Client: This site on a bacterial protein-tyrosine-phosphatase sets an aspartate-rich loop beside a partly hydrophobic helix. How does an antibody cover carboxylates that are content in water?

The target: MHLLFLCSQNKRRSLTAEKLFDGQNGHQARSAGTENNARIKLTPGLVGWADIIFCMEKKHVRRLKEKYSDIIADKTVICLNIPDDYSYMDDDLCELFESVVPEYL

The starting Fv: VH: QVQLQQSGPRLVRPSQTLSLTCAISGDSISDIGIFWNWIRQSPSRGLEWLGYTYFLRSWRNDYAVSVKSRITVNPDTSRNQFTLQLNSVTPEDTALYYCARFRYPLGLQYWGQGTLVTVSS VL: QSALTQPASVSGSPGQSITISCTGTSSDVVKWNHVSWYQQHPDKAPKVLLYYKGKRASGVSSRFSGSKSGNTASLTISGLQAEDQADYHCSSRLDGYTVVFGGGTKLTVL

A model of the two together, with the target as the first chain:
């Protein structure tokens, strides 16, 4: 499956998830940010590429729906409710992703 | 803003079931990554975690060993609330009962107002 | 018996610093990323002060800080004020997201 992970800046939470799941069990993972100054900004191409979209917070789901409602109509969108308290590749953040994301794969 | 509002009886007789309700506003009980807890407090034991319910594809629970044989924590998604049932109570179950919302790593950030439950003949 | 031990009481004068200890039975019980601290005034629910590696909750004064050494986590309150008089509870996350609390510490401001 193609997995897309979203947060605001794409520097910590969503980028960590990409690293954990890309190339695992036949999945491909990518990540992007919803904000203008994100590391990688979300694009229509990334949204279209995804089979499942994992958002860190409800505000990311809202922004996704505002800009790309047509593209995501038939896609699974999951809000993980992971707060912005973690550093990149934080062991606790990795454990959290490993406990939750596979339940939806 | 998230608020937790408790309700339930304040007096329960020994051997009966203690039942309390925690109603949630400003949040959804079925949100992923959120753990809905019951905690009690007494002068002799301090704060004591009892158990939680949470949603991950299905409803799940975990309970403190000390009460595991007697406790049930149930969600009610239609009313956006969750309940505590503690069976076969004794006077040692007399305490101030709280519901609380846990989100790792933020801890127990939101608490109900507390319900003092007395177990007495 | 709790897996976390706190002193029953501590006291201090306004303007001083005080430290409240929370000692686990092992270092695994008091992992820095699992320890939280709560303040509780009389007749009020506990309020989170510190969580996750000593981060302060929103609206909590920088006078509150946390540390850990070995099996002991510590809460330090600098510039002690009368309104700091309360009960203080440490907690630690255990397996899954289950929680254990210390016995609580009553802080008296003299």

Consultant: In general, it must replace the hydrogen bonds that water supplies. Every structure and outcome here is predicted by computation rather than measured. Numbering is sequential along each chain, and antibody residues are marked VH or VL.

Client: Take Y to L at position 52 of VL. This CDR-L2 tyrosine rests against target Y86 and D92 and hydrogen-bonds to D90 and D92.

Consultant: That design is far inferior by the score, so the start remains the current lead. No reliable binding pose emerges, probably because leucine supplies neither the ring nor the hydroxyl.

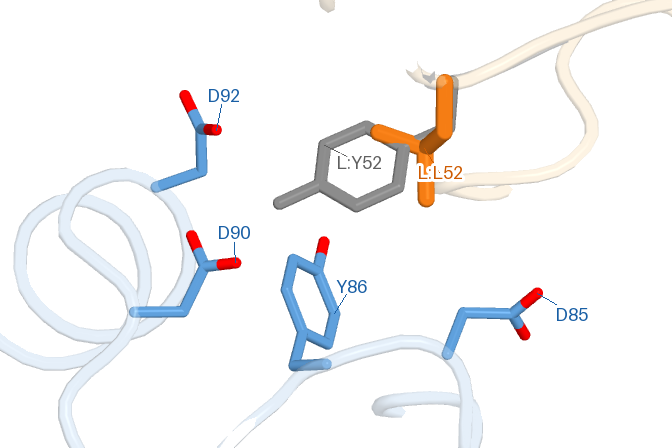
Y to L at VL position 52, overlaid on the starting pose, with the old side chain gray, the new one orange and target D85, Y86, D90 and D92 blue. These views use one predicted model apiece and draw its polar contacts as dashes; the description keeps to bonds found in a majority of the models.

Client: What about L to W at position 106 of VH, with N to H at position 33 of VL? The leucine contacts target P83, and the asparagine hydrogen-bonds to target D92.

Consultant: By the score, the pair is greatly inferior. Both keep those partners, the tryptophan adds a hydrogen bond to target D85, and VH R103 gains one to the target's N81 backbone. VL K55 loses its salt bridge to D85. Bulk may be the trouble, but neither mutation can be blamed individually.

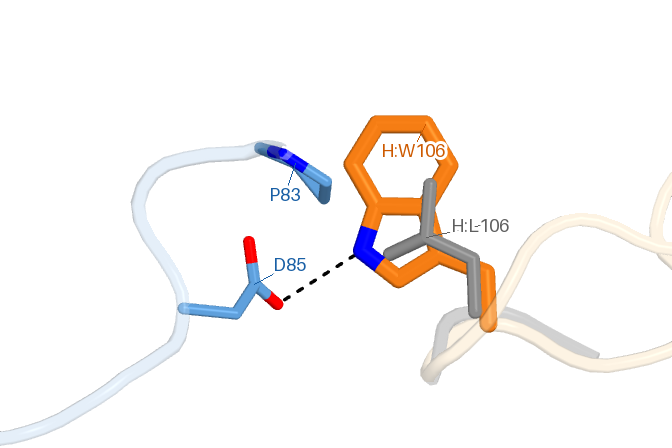
L to W at VH position 106, beside target P83 and D85.

Client: And L to R at position 106 of VH alone, replacing that same contact with target P83?

Consultant: It is superior by the score and becomes the current lead. Arginine keeps P83 and forms a salt bridge with target D85. A positive charge here seems to suit the acidic loop, enough to outweigh VL K55 losing its bonds to D85 and VL R93 its bridge to target E95.

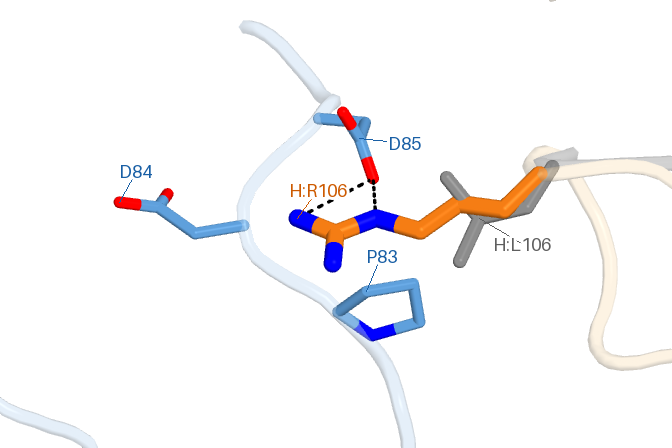
L to R at VH position 106, with target P83, D84 and D85.

Client: VL N33 hydrogen-bonds to target D92. How does N to L at position 33 fare?

Consultant: The score rates it inferior to the current lead. Leucine only grazes D92, and the lost hydrogen bond likely costs more than is gained elsewhere, including a bridge from VH R103 to target E57.

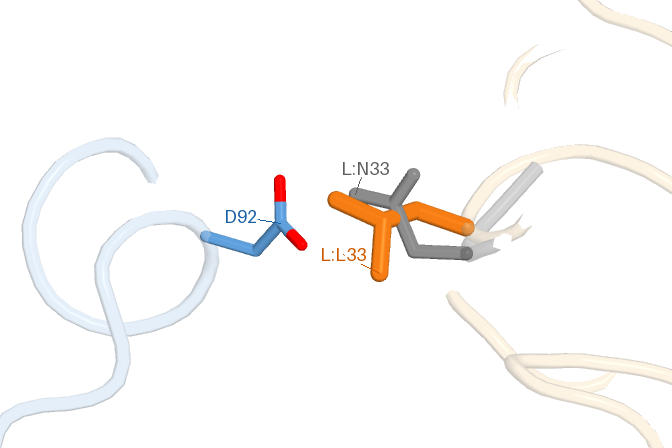
N to L at VL position 33, near target D92.

Client: VH G33 in CDR-H1 just brushes target L80. What does G to D at position 33 do?

Consultant: It gives an inferior design by the score. Aspartate lies at the fringe of target L80, L96 and V100, hydrophobic neighbours that presumably offer its charge no compensation.

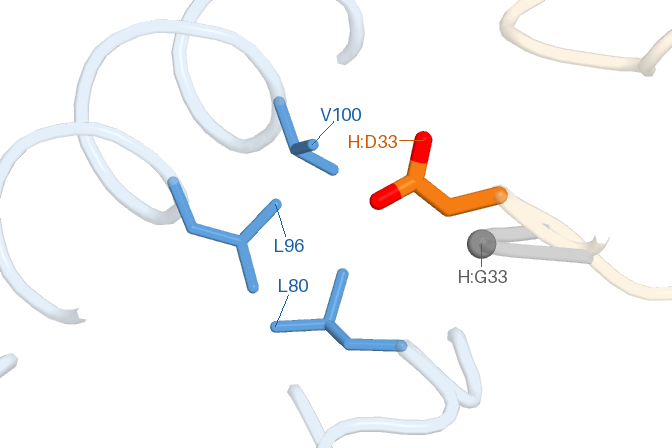
G to D at VH position 33, with target L80, L96 and V100.

Client: Consider P to R at position 105 of VH, where proline lies against target P83, D85 and Y86.

Consultant: By the score, it is inferior. Arginine bridges to target D90 and D92 but gives up P83, while VL Y51 loses its hydrogen bond to D85 and VL Y52 loses its Y86 contact and its bond to D92. The new salt bridges apparently fail to repay that disruption.

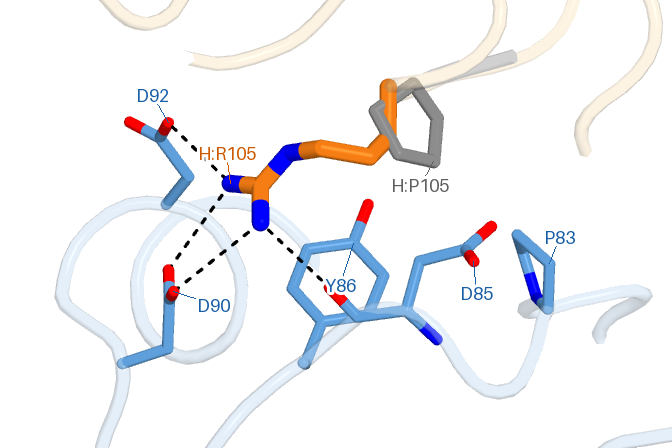
P to R at VH position 105, among target P83, D85, Y86, D90 and D92.

Client: VH R103 leans on target N81 and P83. What follows from R to Q at position 103?

Consultant: This design is far superior by the score and takes over as the current lead. Glutamine retains P83 and hydrogen-bonds to the N81 backbone. A shorter, neutral amide may fit this spot better, though that modest change hardly explains so large a gain.

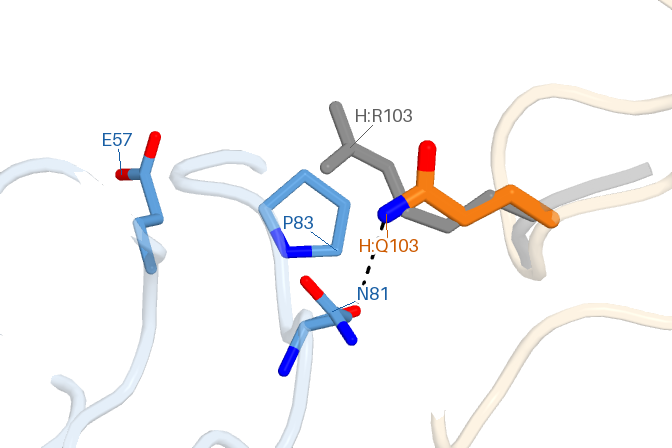
R to Q at VH position 103, with target E57, N81 and P83.

Client: How about K to Y at position 55 of VL? The lysine now simply touches target D85.

Consultant: The two are about level by the score, so lysine stays. Tyrosine keeps the contact and bonds to the D85 backbone, perhaps merely trading one partner of that backbone, water, for another.

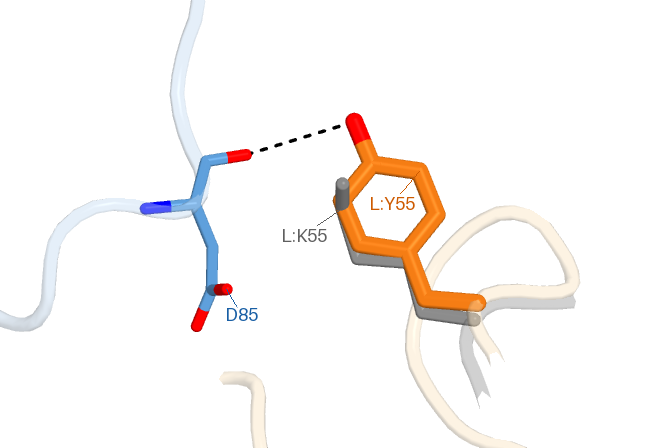
K to Y at VL position 55, beside target D85.

Client: VH R60 forms a salt bridge with target E103. What of R to K at position 60?

Consultant: The score is essentially unchanged, and the current lead stands. Lysine makes no lasting target contact, suggesting that this bridge contributes little.

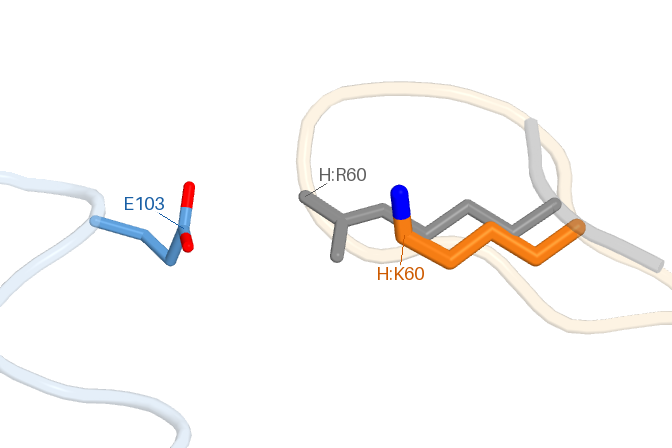
R to K at VH position 60, with target E103.

Client: And I to L at position 32 of VH? Isoleucine contacts target Y104 and makes a backbone hydrogen bond to target N81.

Consultant: They are comparable by the score, and isoleucine is retained. Leucine preserves both interactions and also meets target L80, so either hydrophobic shape seems acceptable.

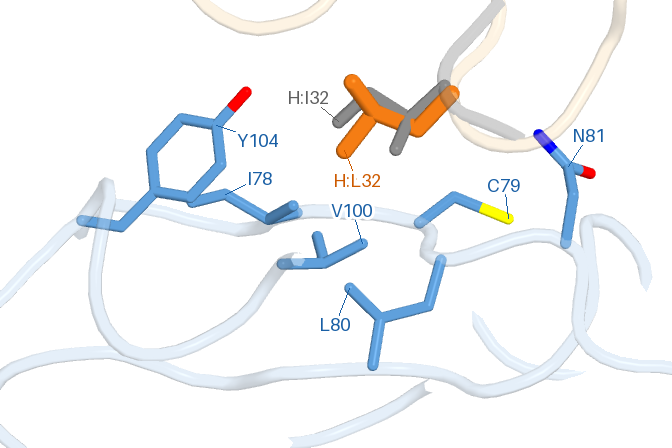
I to L at VH position 32, near target L80, N81 and Y104.

Client: Suppose R to Y at position 60 of VH accompanies Y to L at position 52 of VL. The arginine pairs with target E103, and the VL tyrosine engages target Y86, D90 and D92.

Consultant: The combination is far inferior by the score. VH Y60 finds no stable partner, VL L52 contacts only target D85, and VL K53 loses its bridge to D90. The VL mutation is the likelier cause, since it is also very damaging alone.

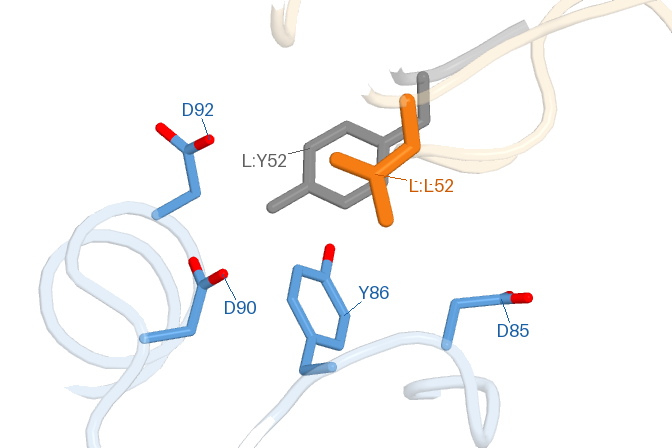
Y to L at VL position 52, with target D85, Y86, D90 and D92.

Client: VH R57 lies along target E103 and Y104 and bonds to the E103 backbone. What happens with R to K at position 57?

Consultant: By the score it is roughly a tie, so arginine remains. Lysine keeps the packing without the hydrogen bond, which therefore looks dispensable.

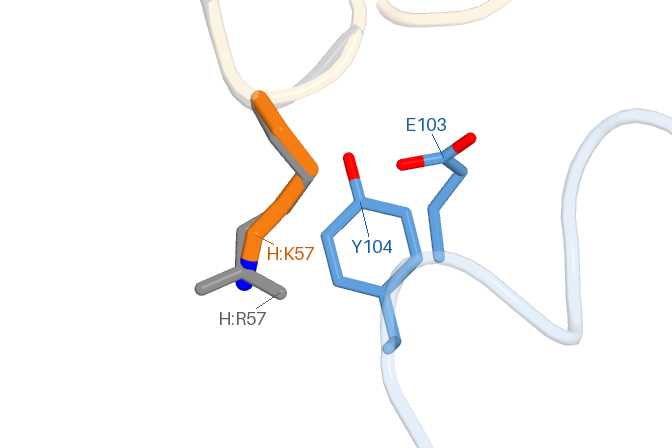
R to K at VH position 57, beside target E103 and Y104.

Client: What about I to S at position 32 and R to S at position 106, both in VH? Isoleucine engages target N81 and Y104, and arginine target P83 and D85.

Consultant: Together they are greatly inferior by the score, and the antibody cannot be placed with confidence. Small serines plausibly sacrifice both hydrophobic packing and a salt bridge, but their shares cannot be separated.

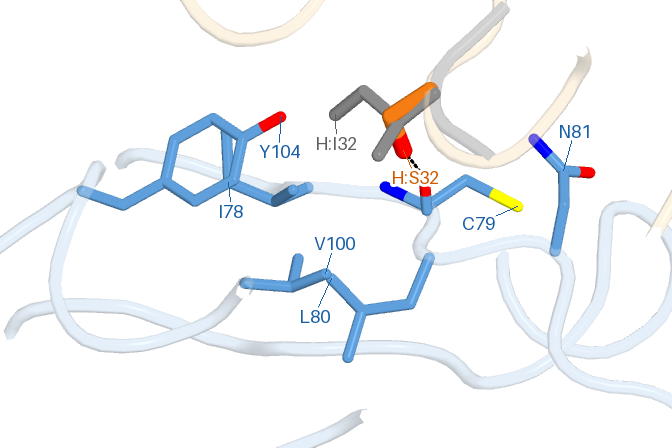
I to S at VH position 32, near target L80, N81 and Y104.

Client: Take Y to P at position 104 of VH with L to G at position 94 of VL. The tyrosine contacts target Y86, while the leucine has no consistent target contact.

Consultant: Superior by the score, this pair becomes the current lead. Proline only skims target P83 and Y86, and glycine stays unengaged. However, VL H34 now touches and hydrogen-bonds to target D92, and VL Y52 adds contact with target D85. Smaller residues may let VL settle closer, though neither mutation can be credited alone.

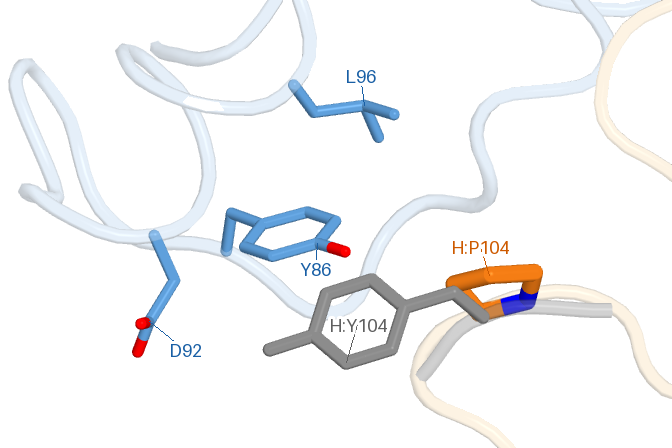
Y to P at VH position 104, with target Y86, D92 and L96.

Client: VH L56 sits against target V100, E103 and Y104. How does L to Y at position 56 compare?

Consultant: The score barely distinguishes them, so leucine stays. Tyrosine covers target S99 and V100 instead, and VH R57 gains a backbone hydrogen bond to target Y104, seemingly an even exchange.

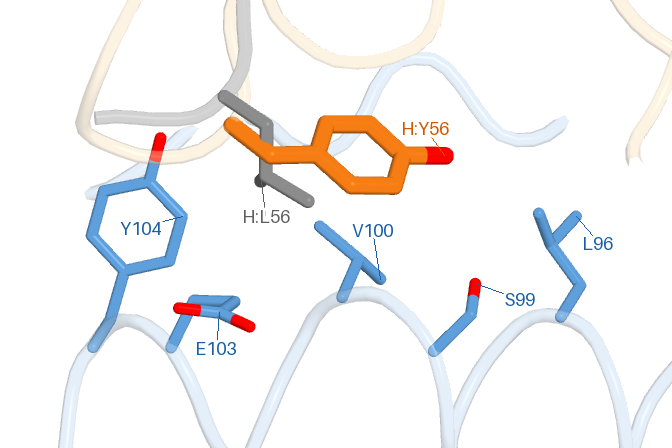
L to Y at VH position 56, with target S99, V100, E103 and Y104.

Client: Which design is best overall?

Consultant: The one carrying VH Q103, P104 and R106 with VL G94. It is far superior to the start by the score, with a confidently predicted interface.

Its sequence: VH: QVQLQQSGPRLVRPSQTLSLTCAISGDSISDIGIFWNWIRQSPSRGLEWLGYTYFLRSWRNDYAVSVKSRITVNPDTSRNQFTLQLNSVTPEDTALYYCARFQPPRGLQYWGQGTLVTVSS VL: QSALTQPASVSGSPGQSITISCTGTSSDVVKWNHVSWYQQHPDKAPKVLLYYKGKRASGVSSRFSGSKSGNTASLTISGLQAEDQADYHCSSRGDGYTVVFGGGTKLTVL

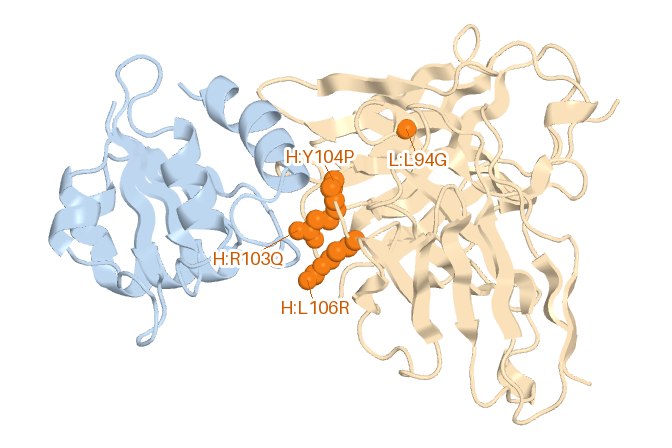
The final complex, with the target pale blue, the binder pale orange and side chains differing from the start as orange spheres.

Client: So what does this target want from a binder?

Consultant: The predictions favor well-placed donors around the acidic loop: tyrosine at VL 52 for target Y86, D90 and D92, asparagine at VL 33 for D92, and arginine at VH 106 for target D85. They also favor a neutral amide at VH 103 against the target's N81 backbone, a compact proline at VH 105, and VH P104 together with VL G94. Along the helix, VH 32 accepts isoleucine or leucine and VH 56 leucine or tyrosine, while VH 57, VH 60 and VL 55 allow some variation.

They disfavor leucine in place of the D92 donors, an acid at VH 33, serines at both VH 32 and 106, VH W106 paired with VL H33, and added salt bridges that displace neighbouring contacts.